Editing an antibody Fv against acetone carboxylase

The starting design is an antibody Fv that lays its CDR-H3 loop across a sequence from acetone carboxylase, possibly a single domain, with CDR-H2 and CDR-L2 at the flanks. Structures and outcomes here are all computed, so experiments could tell a different story.

Target: MTAPVCSRAGCRDAATWLVRWRNPRIHSADRRKVWSACDAHVGYLRDYLAARDFPVEVVAYESGVAS

Starting design: VH: QVQLVQSGAEVKKPGSSVKVSCKASGGSISEYSIGWVRQAPGQGLEWVGSVSLFLGKENYARKFQGRVTITADKSSNIAYMELTSLRFEDTAVYYCAREYDETGDLVGDNYDYFMDVWGQGTTVTVSS VL: QSALTQPPSASGSPGQSVTISCTGTYNDIGNGNGVSWYQQHAGKVPKLMIFEDDLRGSGVPDRFSGSKSGNTASLTVSGLQAEDEADYYCSSLDSSSYTLVFGGGTKLTVL

This is the structural model for those sequences.
């Protein structure tokens, strides 16, 4: 429906990115968790997950399909 | 094959303190959170709090704030829960469990927070 | 701390399916926080059955399944067997306080 709000705790900005990730210790290869992120927080959230050695992919949020 | 082994049963008087230990084997507690859950006789499960050496945090249920201290020692691979100013209502079985808390308070939603390995429980009886 | 609401009891006959509900709020279930389910036989330690709403814990048979819609999570036990008689607890993180909460528990009886 509408663009999601950034997943960073306390942030209310509209998300422009999706951060797709999994924890390989508990998730199969086809399971994904998704955080949404604004420009200010996307790098921060991605880097946290990458530091954990979790597979992570950042993609642009595409509002055209949802709108 | 992580295992958690807890210290033995305790009988305590009101107003005293108890410190329960939880030794992990088959993995390092520095990679996980250790949580504590209690169950009074005939009652449900109640979360007490947790410690995460990985996240550098401890967290307590509001009801226990000020009376509980949860710690972990990386070198011995032991977590501890200390509950002070004991009351009759603190009589319960106290469990430690390995918590998966991958994100802490980094995000405001979509937490993965569950307990997959449980200790055998420690009965604490508060009796005069 | 907020409680998750479960029915106090549920029952079914062998071979039937039973569903146990767990209702919370936006801050603990409706916001996408993963719901977990624990089985506890009388006098035993709890065992993780379901995590992240619908993933089974280690060694849990596939007749146990989880689902979630809105503020309500559900545990379904199909092909009910006598050994499924136990207490079942749901759990989730309450985002408003960053504390773990449990439901009050449901006693499942196999008739």
């Amino acid at each position: 429906m509408t663009a999601p709000v950034c997943s960073r705790a306390g942030c209310r900005d509209a998300a422009t990115w999706l951060v797709r990730w999994r924890n390989p210790r508990i998730h199969s290869a086809d399971r994904r968790k998704v955080w949404s992120a604004c420009d200010a927080h996307v790098g921060y959230l991605r880097d946290y997950l990458a530091a954990r050695d979790f597979p992570v992919e950042v993609v642009a949020y595409e509002s055209g399909v949802a709108s | 094959q992580v295992q958690l082994v807890q210290s033995g049963a305790e009988v305590k008087k009101p107003g005293s303190s108890v410190k329960v230990s939880c030794k992990a084997s088959g993995g390092s507690i520095s990679e996980y959170s250790i949580g504590w859950v209690r169950q009074a006789p005939g009652q449900g499960l109640e979360w007490v709090g947790s410690v995460s050496l990985f996240l550098g945090k401890e967290n307590y249920a509001r009801k226990f704030q000020g009376r509980v201290t949860i710690t972990a020692d990386k070198s011995s691979n032991i977590a501890y829960m200390e509950l002070t100013s004991l009351r009759f209502e603190d009589t319960a079985v106290y469990y430690c469990a390995r918590e998966y808390d991958e994100t802490g308070d980094l995000v405001g939603d979509n937490y993965d927070y569950f307990m997959d390995v449980w200790g055998q429980g420690t009965t604490v009886t508060v009796s005069s | 701390q907020s409680a998750l609401t479960q029915p106090p009891s549920a029952s079914g006959s062998p071979g039937q399916s039973v569903t146990i509900s767990c209702t919370g709020t936006y801050n603990d279930i409706g916001n996408g926080n993963g719901v977990s389910w624990y089985q506890q036989h009388a006098g035993k330690v709890p065992k993780l059955m379901i995590f992240e709403d619908d993933l089974r814990g280690s060694g849990v048979p596939d007749r146990f399944s989880g689902s979630k819609s809105g503020n309500t999570a559900s545990l379904t036990v199909s092909g009910l067997q006598a050994e499924d008689e136990a207490d079942y607890y749901c759990s989730s993180l309450d985002s408003s306080s960053y504390t773990l909460v449990f439901g009050g528990g449901t006693k499942l009886t196999v008739l």

HC and LC mark the antibody's heavy and light chains, each numbered sequentially rather than by an antibody scheme.

HC Leu106 sits among target Trp35, Tyr44, Leu45 and Tyr48, while the backbone of HC Leu106 and Gly108 hydrogen-bonds to the target's Ser7 to Ala9 loop. HC Tyr100 and Phe114 rest on target Ile26. Salt bridges join HC Glu102 to target Arg52, HC Asp112 to target Lys33, and LC Glu52 and Asp54 to target Arg31. Each round edits the best design so far, called the parent sequence.

Round 1. The sequence containing LC Leu55Asp is predicted to bind more loosely than the parent sequence. The leucine lies against target Arg31, and the variant has no reliable pose. Arg31 already has acidic partners, so trading nonpolar contact for more charge may be a poor exchange.

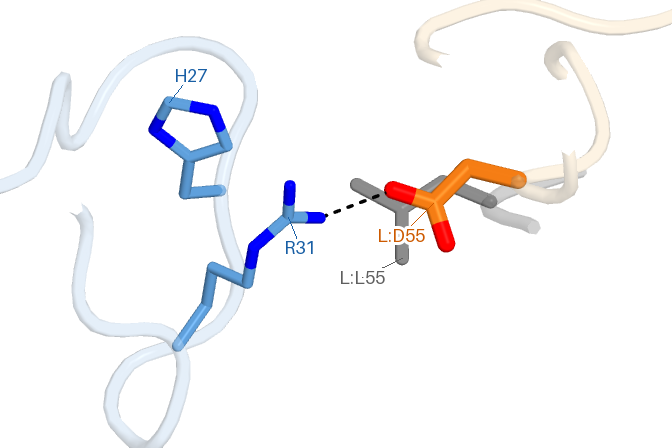
LC Leu55Asp near target His27 and Arg31, with the old side chain gray, the new one orange and the target's residues blue. These views use one predicted model apiece and draw its polar contacts as dashes; only those that persist from model to model count as bonds in the text.

Round 2. The HC Tyr100Asp/HC Val107Thr/LC Glu52Trp variant's predicted grip is far looser than before. In the parent sequence, HC Tyr100 covers target Ile26, HC Val107 contacts target Ser7 and Trp35, and LC Glu52 engages target His27, Arg31 and Lys33. The edits make nonpolar contacts polar and replace an acid with a bulky ring. The variant cannot be placed confidently, and no single edit can be blamed.

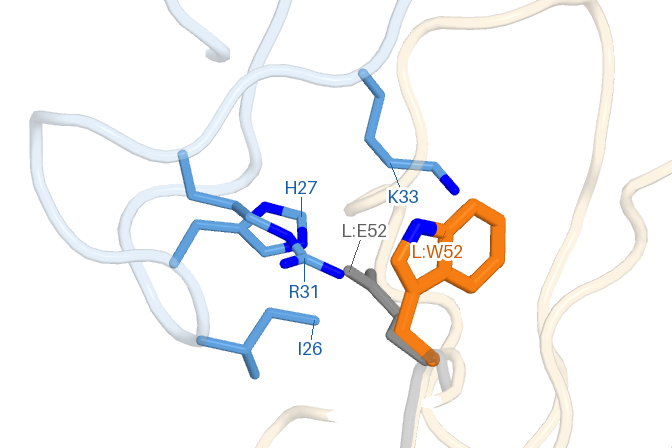
LC Glu52Trp, with the variant laid onto the earlier design's pose, beside target Ile26, His27, Arg31 and Lys33.

Round 3. With HC Asp109Ser/HC Asn110Asp/LC Glu52Gly in place, the target is predicted to be engaged far worse than by the parent sequence. HC Asp109 only grazes target Ser7, as HC Asn110 does target Val34 and Trp35. Glycine cannot supply LC Glu52's salt bridge to target Arg31 or hydrogen bond to target His27. That is a plausible cost, but the edits come together and the pose is uncertain.

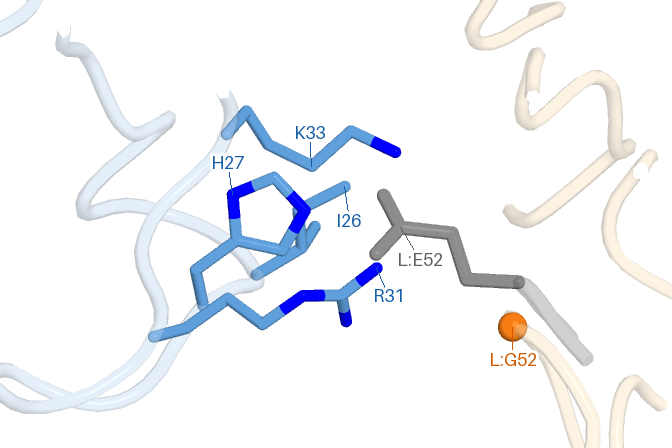
LC Glu52Gly beside target Ile26, His27, Arg31 and Lys33.

Round 4. For HC Leu106Val, the predicted binding outlook is likely neutral. Valine keeps the backbone bonds to target Arg8 and Ala9 and still meets target Trp35, Tyr44 and Tyr48, but falls short of target Leu45. LC Glu52 also loses its backbone bond to target Arg31. A smaller nonpolar side chain apparently suffices, though the leucine stays.

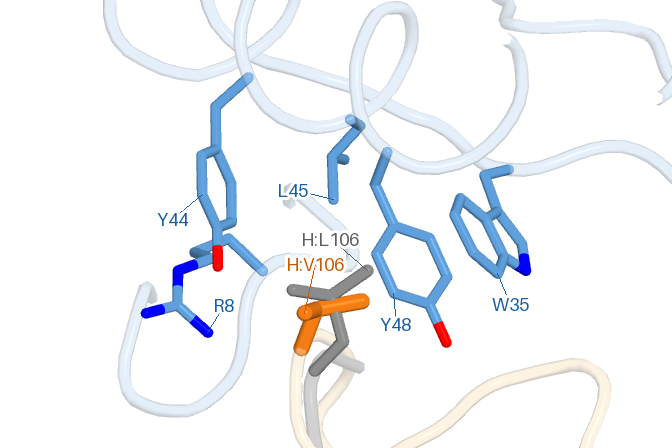
HC Leu106Val among target Arg8, Trp35, Tyr44, Leu45 and Tyr48.

Round 5. Judged against the parent sequence, the HC Val107Ile variant's modelled hold is neither firmer nor looser. Both side chains contact target Ser7 and Trp35. The extra carbon finds no new partner, and valine is retained.

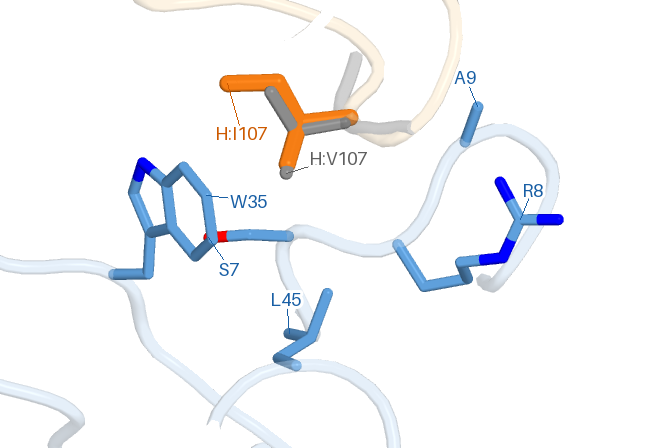
HC Val107Ile with target Ser7, Arg8, Ala9, Trp35 and Leu45.

Round 6. The predicted interaction between the target and the HC Tyr100Leu variant suffers. Tyrosine lies on target Ile26, whereas the leucine variant yields no dependable pose. Leucine lacks both the flat ring and the polar tip, so hydrophobicity alone seems insufficient here.

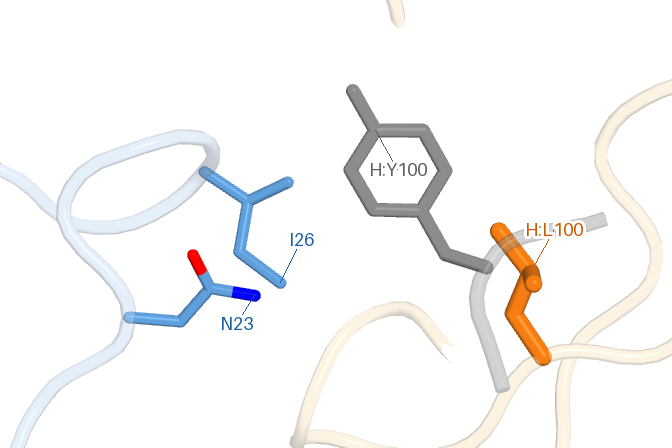
HC Tyr100Leu near target Asn23 and Ile26.

Round 7. The sequence containing HC Leu55Arg/Tyr100Asn/Asp112Asn is predicted to bind about as tightly as the parent sequence. HC Arg55, like the leucine, only brushes target Tyr48. HC Asn100 trades contact with target Ile26 for a hydrogen bond to target Asn23, and HC Asn112 gives up the salt bridge to target Lys33. Elsewhere, HC Glu31 and the HC Asp101 backbone pick up target Arg52, and HC Phe54 meets target Tyr48. Gains may offset losses, and none of these edits is kept.

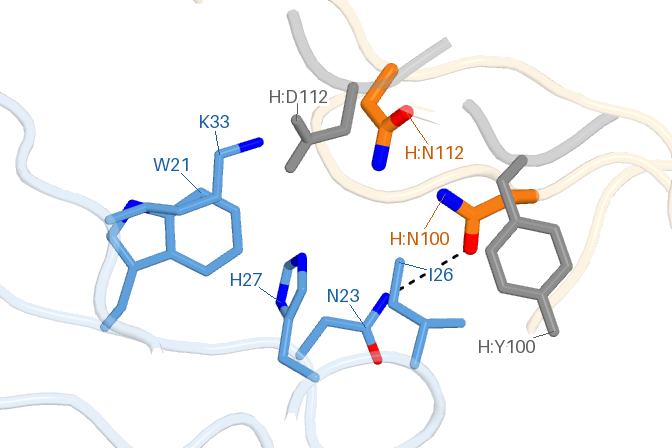
HC Tyr100Asn/Asp112Asn with target Trp21, Asn23, Ile26, His27 and Lys33.

Round 8. The HC Phe54His variant's computed grip is tighter than before, making it the new parent sequence. Phenylalanine presses against target Arg52, while histidine hardly reaches it, so the contacts do not explain the gain. A smaller, more polar ring may simply suit this charged edge.

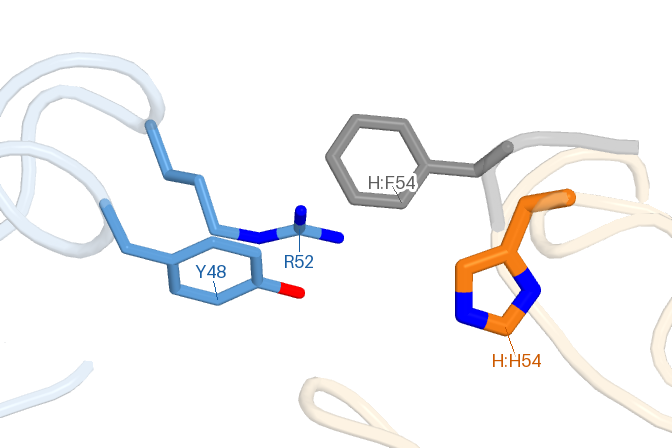
HC Phe54His beside target Tyr48 and Arg52.

Round 9. With HC Tyr100Phe/HC Leu106Glu/LC Leu55Asp in place, predicted engagement is far worse than with the parent sequence. The edits remove the hydroxyl of HC Tyr100, which now hydrogen-bonds to target Asn23, put a charge into the nonpolar pocket by target Trp35, and repeat the unfavorable edit of round 1. Burying glutamate is probably costly, but no trustworthy pose emerges and the effects cannot be separated.

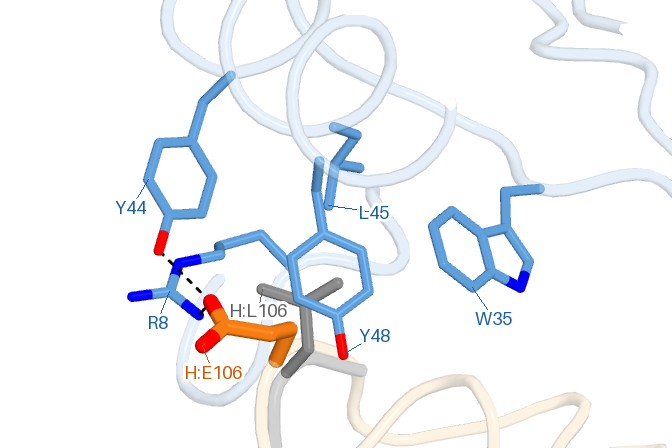
HC Leu106Glu among target Arg8, Trp35, Tyr44, Leu45 and Tyr48.

Round 10. For HC Leu106Ile, the predicted binding outlook is likely negative. Isoleucine keeps the backbone bonds and aromatic contacts but misses target Leu45. Valine did likewise without penalty, so that loss is an insufficient explanation. Here HC Asp105 also loses its backbone bond to target Arg8, hinting at an unfavorable shift in the loop.

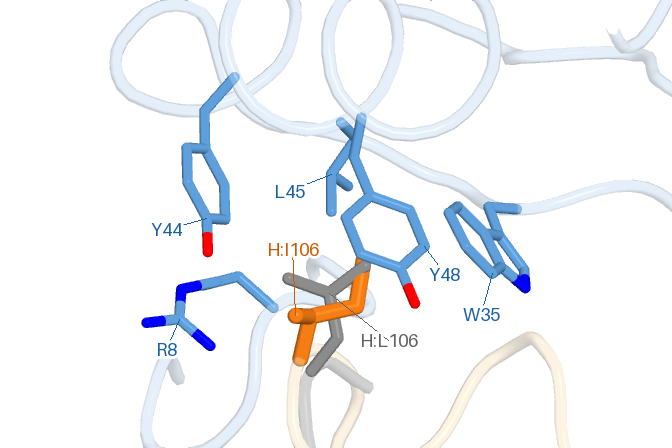
HC Leu106Ile among target Arg8, Trp35, Tyr44, Leu45 and Tyr48.

Round 11. Judged against the parent sequence, the HC Asn110Asp variant's predicted hold is looser. Asparagine skims target Ser7, Val34 and Trp35, and aspartate skims only Ser7. HC Tyr100 loses its bond to target Asn23, and HC Asp109 loses its hydrogen bond and packing with target Ser7. Placing another acid next to HC Asp109 may unsettle the loop.

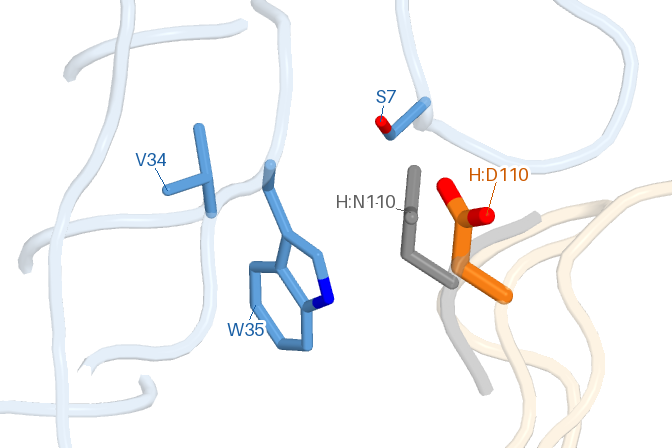
HC Asn110Asp near target Ser7, Val34 and Trp35.

Round 12. The modelled interaction between the target and the HC Asp109Asn variant benefits, and the edit joins the parent sequence. Asparagine preserves the hydrogen bond and packing with target Ser7 and adds a bond to the backbone of target Val5. Its amide can donate to a backbone carbonyl, which a carboxylate cannot, and that probably accounts for the gain.

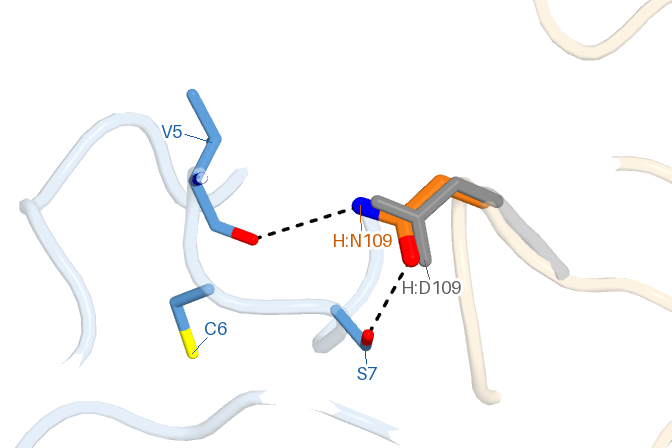
HC Asp109Asn with target Val5, Cys6 and Ser7.

Round 13. The sequence containing HC Asp105Gly/Leu106Ile/Gly108His is predicted to bind more tightly, and all three edits carry forward. HC His108 keeps glycine's backbone bond to target Ser7, adds bonds to the backbone of target Cys6 and Cys11, and lies against target Ser7 and Ala9. HC Gly105 gives up the bond to target Arg8, and HC Ile106 again misses target Leu45. The HC Thr103 backbone gains a bond to target Tyr48, while HC Phe114 leaves target Ile26. Histidine is a tempting explanation, and glycine's flexibility may accommodate the isoleucine, but neither is tested alone.

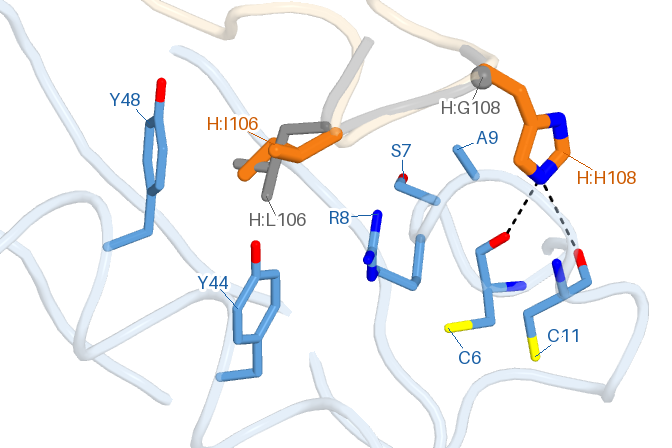
HC Leu106Ile/Gly108His with target Cys6, Ser7, Arg8, Ala9, Cys11, Tyr44 and Tyr48.

Round 14. The HC Leu55Tyr variant's predicted grip is no tighter or looser than before. Leucine scarcely contacts target Tyr48, while tyrosine hydrogen-bonds to target Arg52. A bond at the rim may gain little over bonding to water, and the edit is dropped.

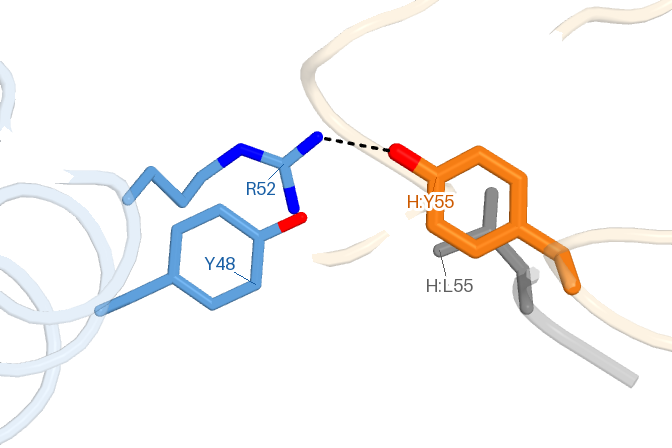
HC Leu55Tyr near target Tyr48 and Arg52.

Round 15. With HC Asn110Asp in place, the target is predicted to be engaged far worse than by the parent sequence. The HC Asn110 backbone now bonds to target Trp35, whereas aspartate only grazes target Val34 and Trp35. HC Thr103 loses its bond to target Tyr48, HC Ile106 leaves target Tyr44, and HC Asn109 loses target Val5. New packing on target Trp21 and Ile26 evidently does not compensate. With HC 109 now neutral, repulsion from that neighbor cannot be the whole story; the asparagine more likely helps shape the loop.

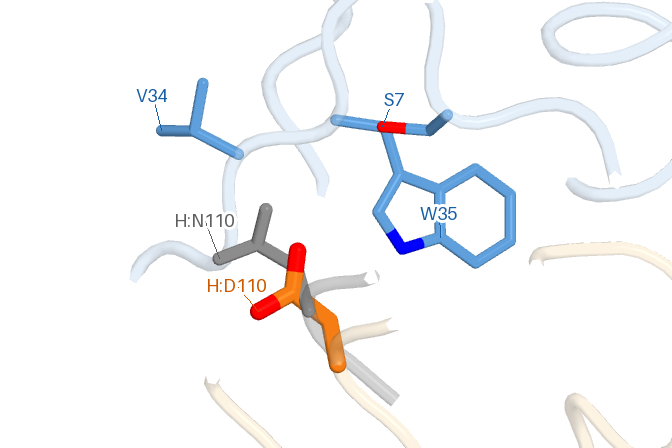
HC Asn110Asp beside target Ser7, Val34 and Trp35.

The best design is the round 13 sequence, carrying HC Phe54His/Asp105Gly/Leu106Ile/Gly108His/Asp109Asn. It has a confidently modelled interface and is predicted to bind far better than the starting design.

Final design: VH: QVQLVQSGAEVKKPGSSVKVSCKASGGSISEYSIGWVRQAPGQGLEWVGSVSLHLGKENYARKFQGRVTITADKSSNIAYMELTSLRFEDTAVYYCAREYDETGGIVHNNYDYFMDVWGQGTTVTVSS VL: QSALTQPPSASGSPGQSVTISCTGTYNDIGNGNGVSWYQQHAGKVPKLMIFEDDLRGSGVPDRFSGSKSGNTASLTVSGLQAEDEADYYCSSLDSSSYTLVFGGGTKLTVL

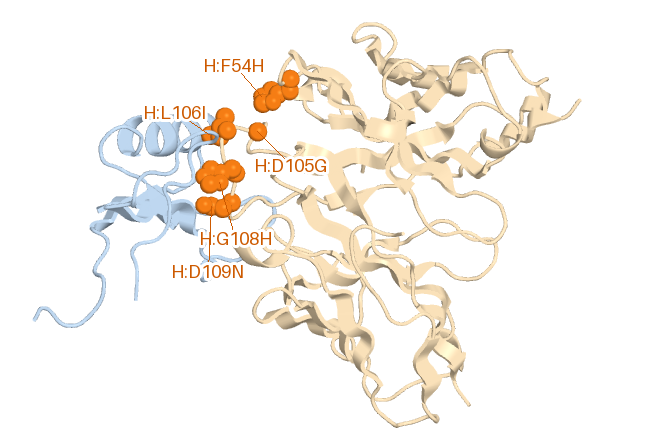
The whole final complex, with the target pale blue, the binder pale orange and side chains that differ from the start shown as orange spheres.

The predictions favor a CDR-H3 that combines nonpolar packing with bonds to the target's backbone. HC 106 and 107 suit aliphatic side chains against target Trp35, with HC 106 also meeting target Tyr44 and Tyr48; whether isoleucine works there depends on context. Along the target's Val5 to Cys11 loop, the favored residues are hydrogen-bond donors: asparagine at HC 109 and histidine at HC 108, the latter tested only alongside HC Gly105 and Ile106.

Around that core, they favor histidine at HC 54, asparagine at HC 110, and a side chain at HC 100 that can hydrogen-bond, with tyrosine also covering target Ile26. LC Glu52, LC Asp54 and HC Asp112 remain paired with target Arg31 and Lys33. Despite those basic residues, extra acid is not generally welcome. The predictions disfavor aspartate at HC 110 or LC 55 and leucine at HC 100 and, on evidence from combined edits only, a charge at HC 106 or the loss of LC Glu52.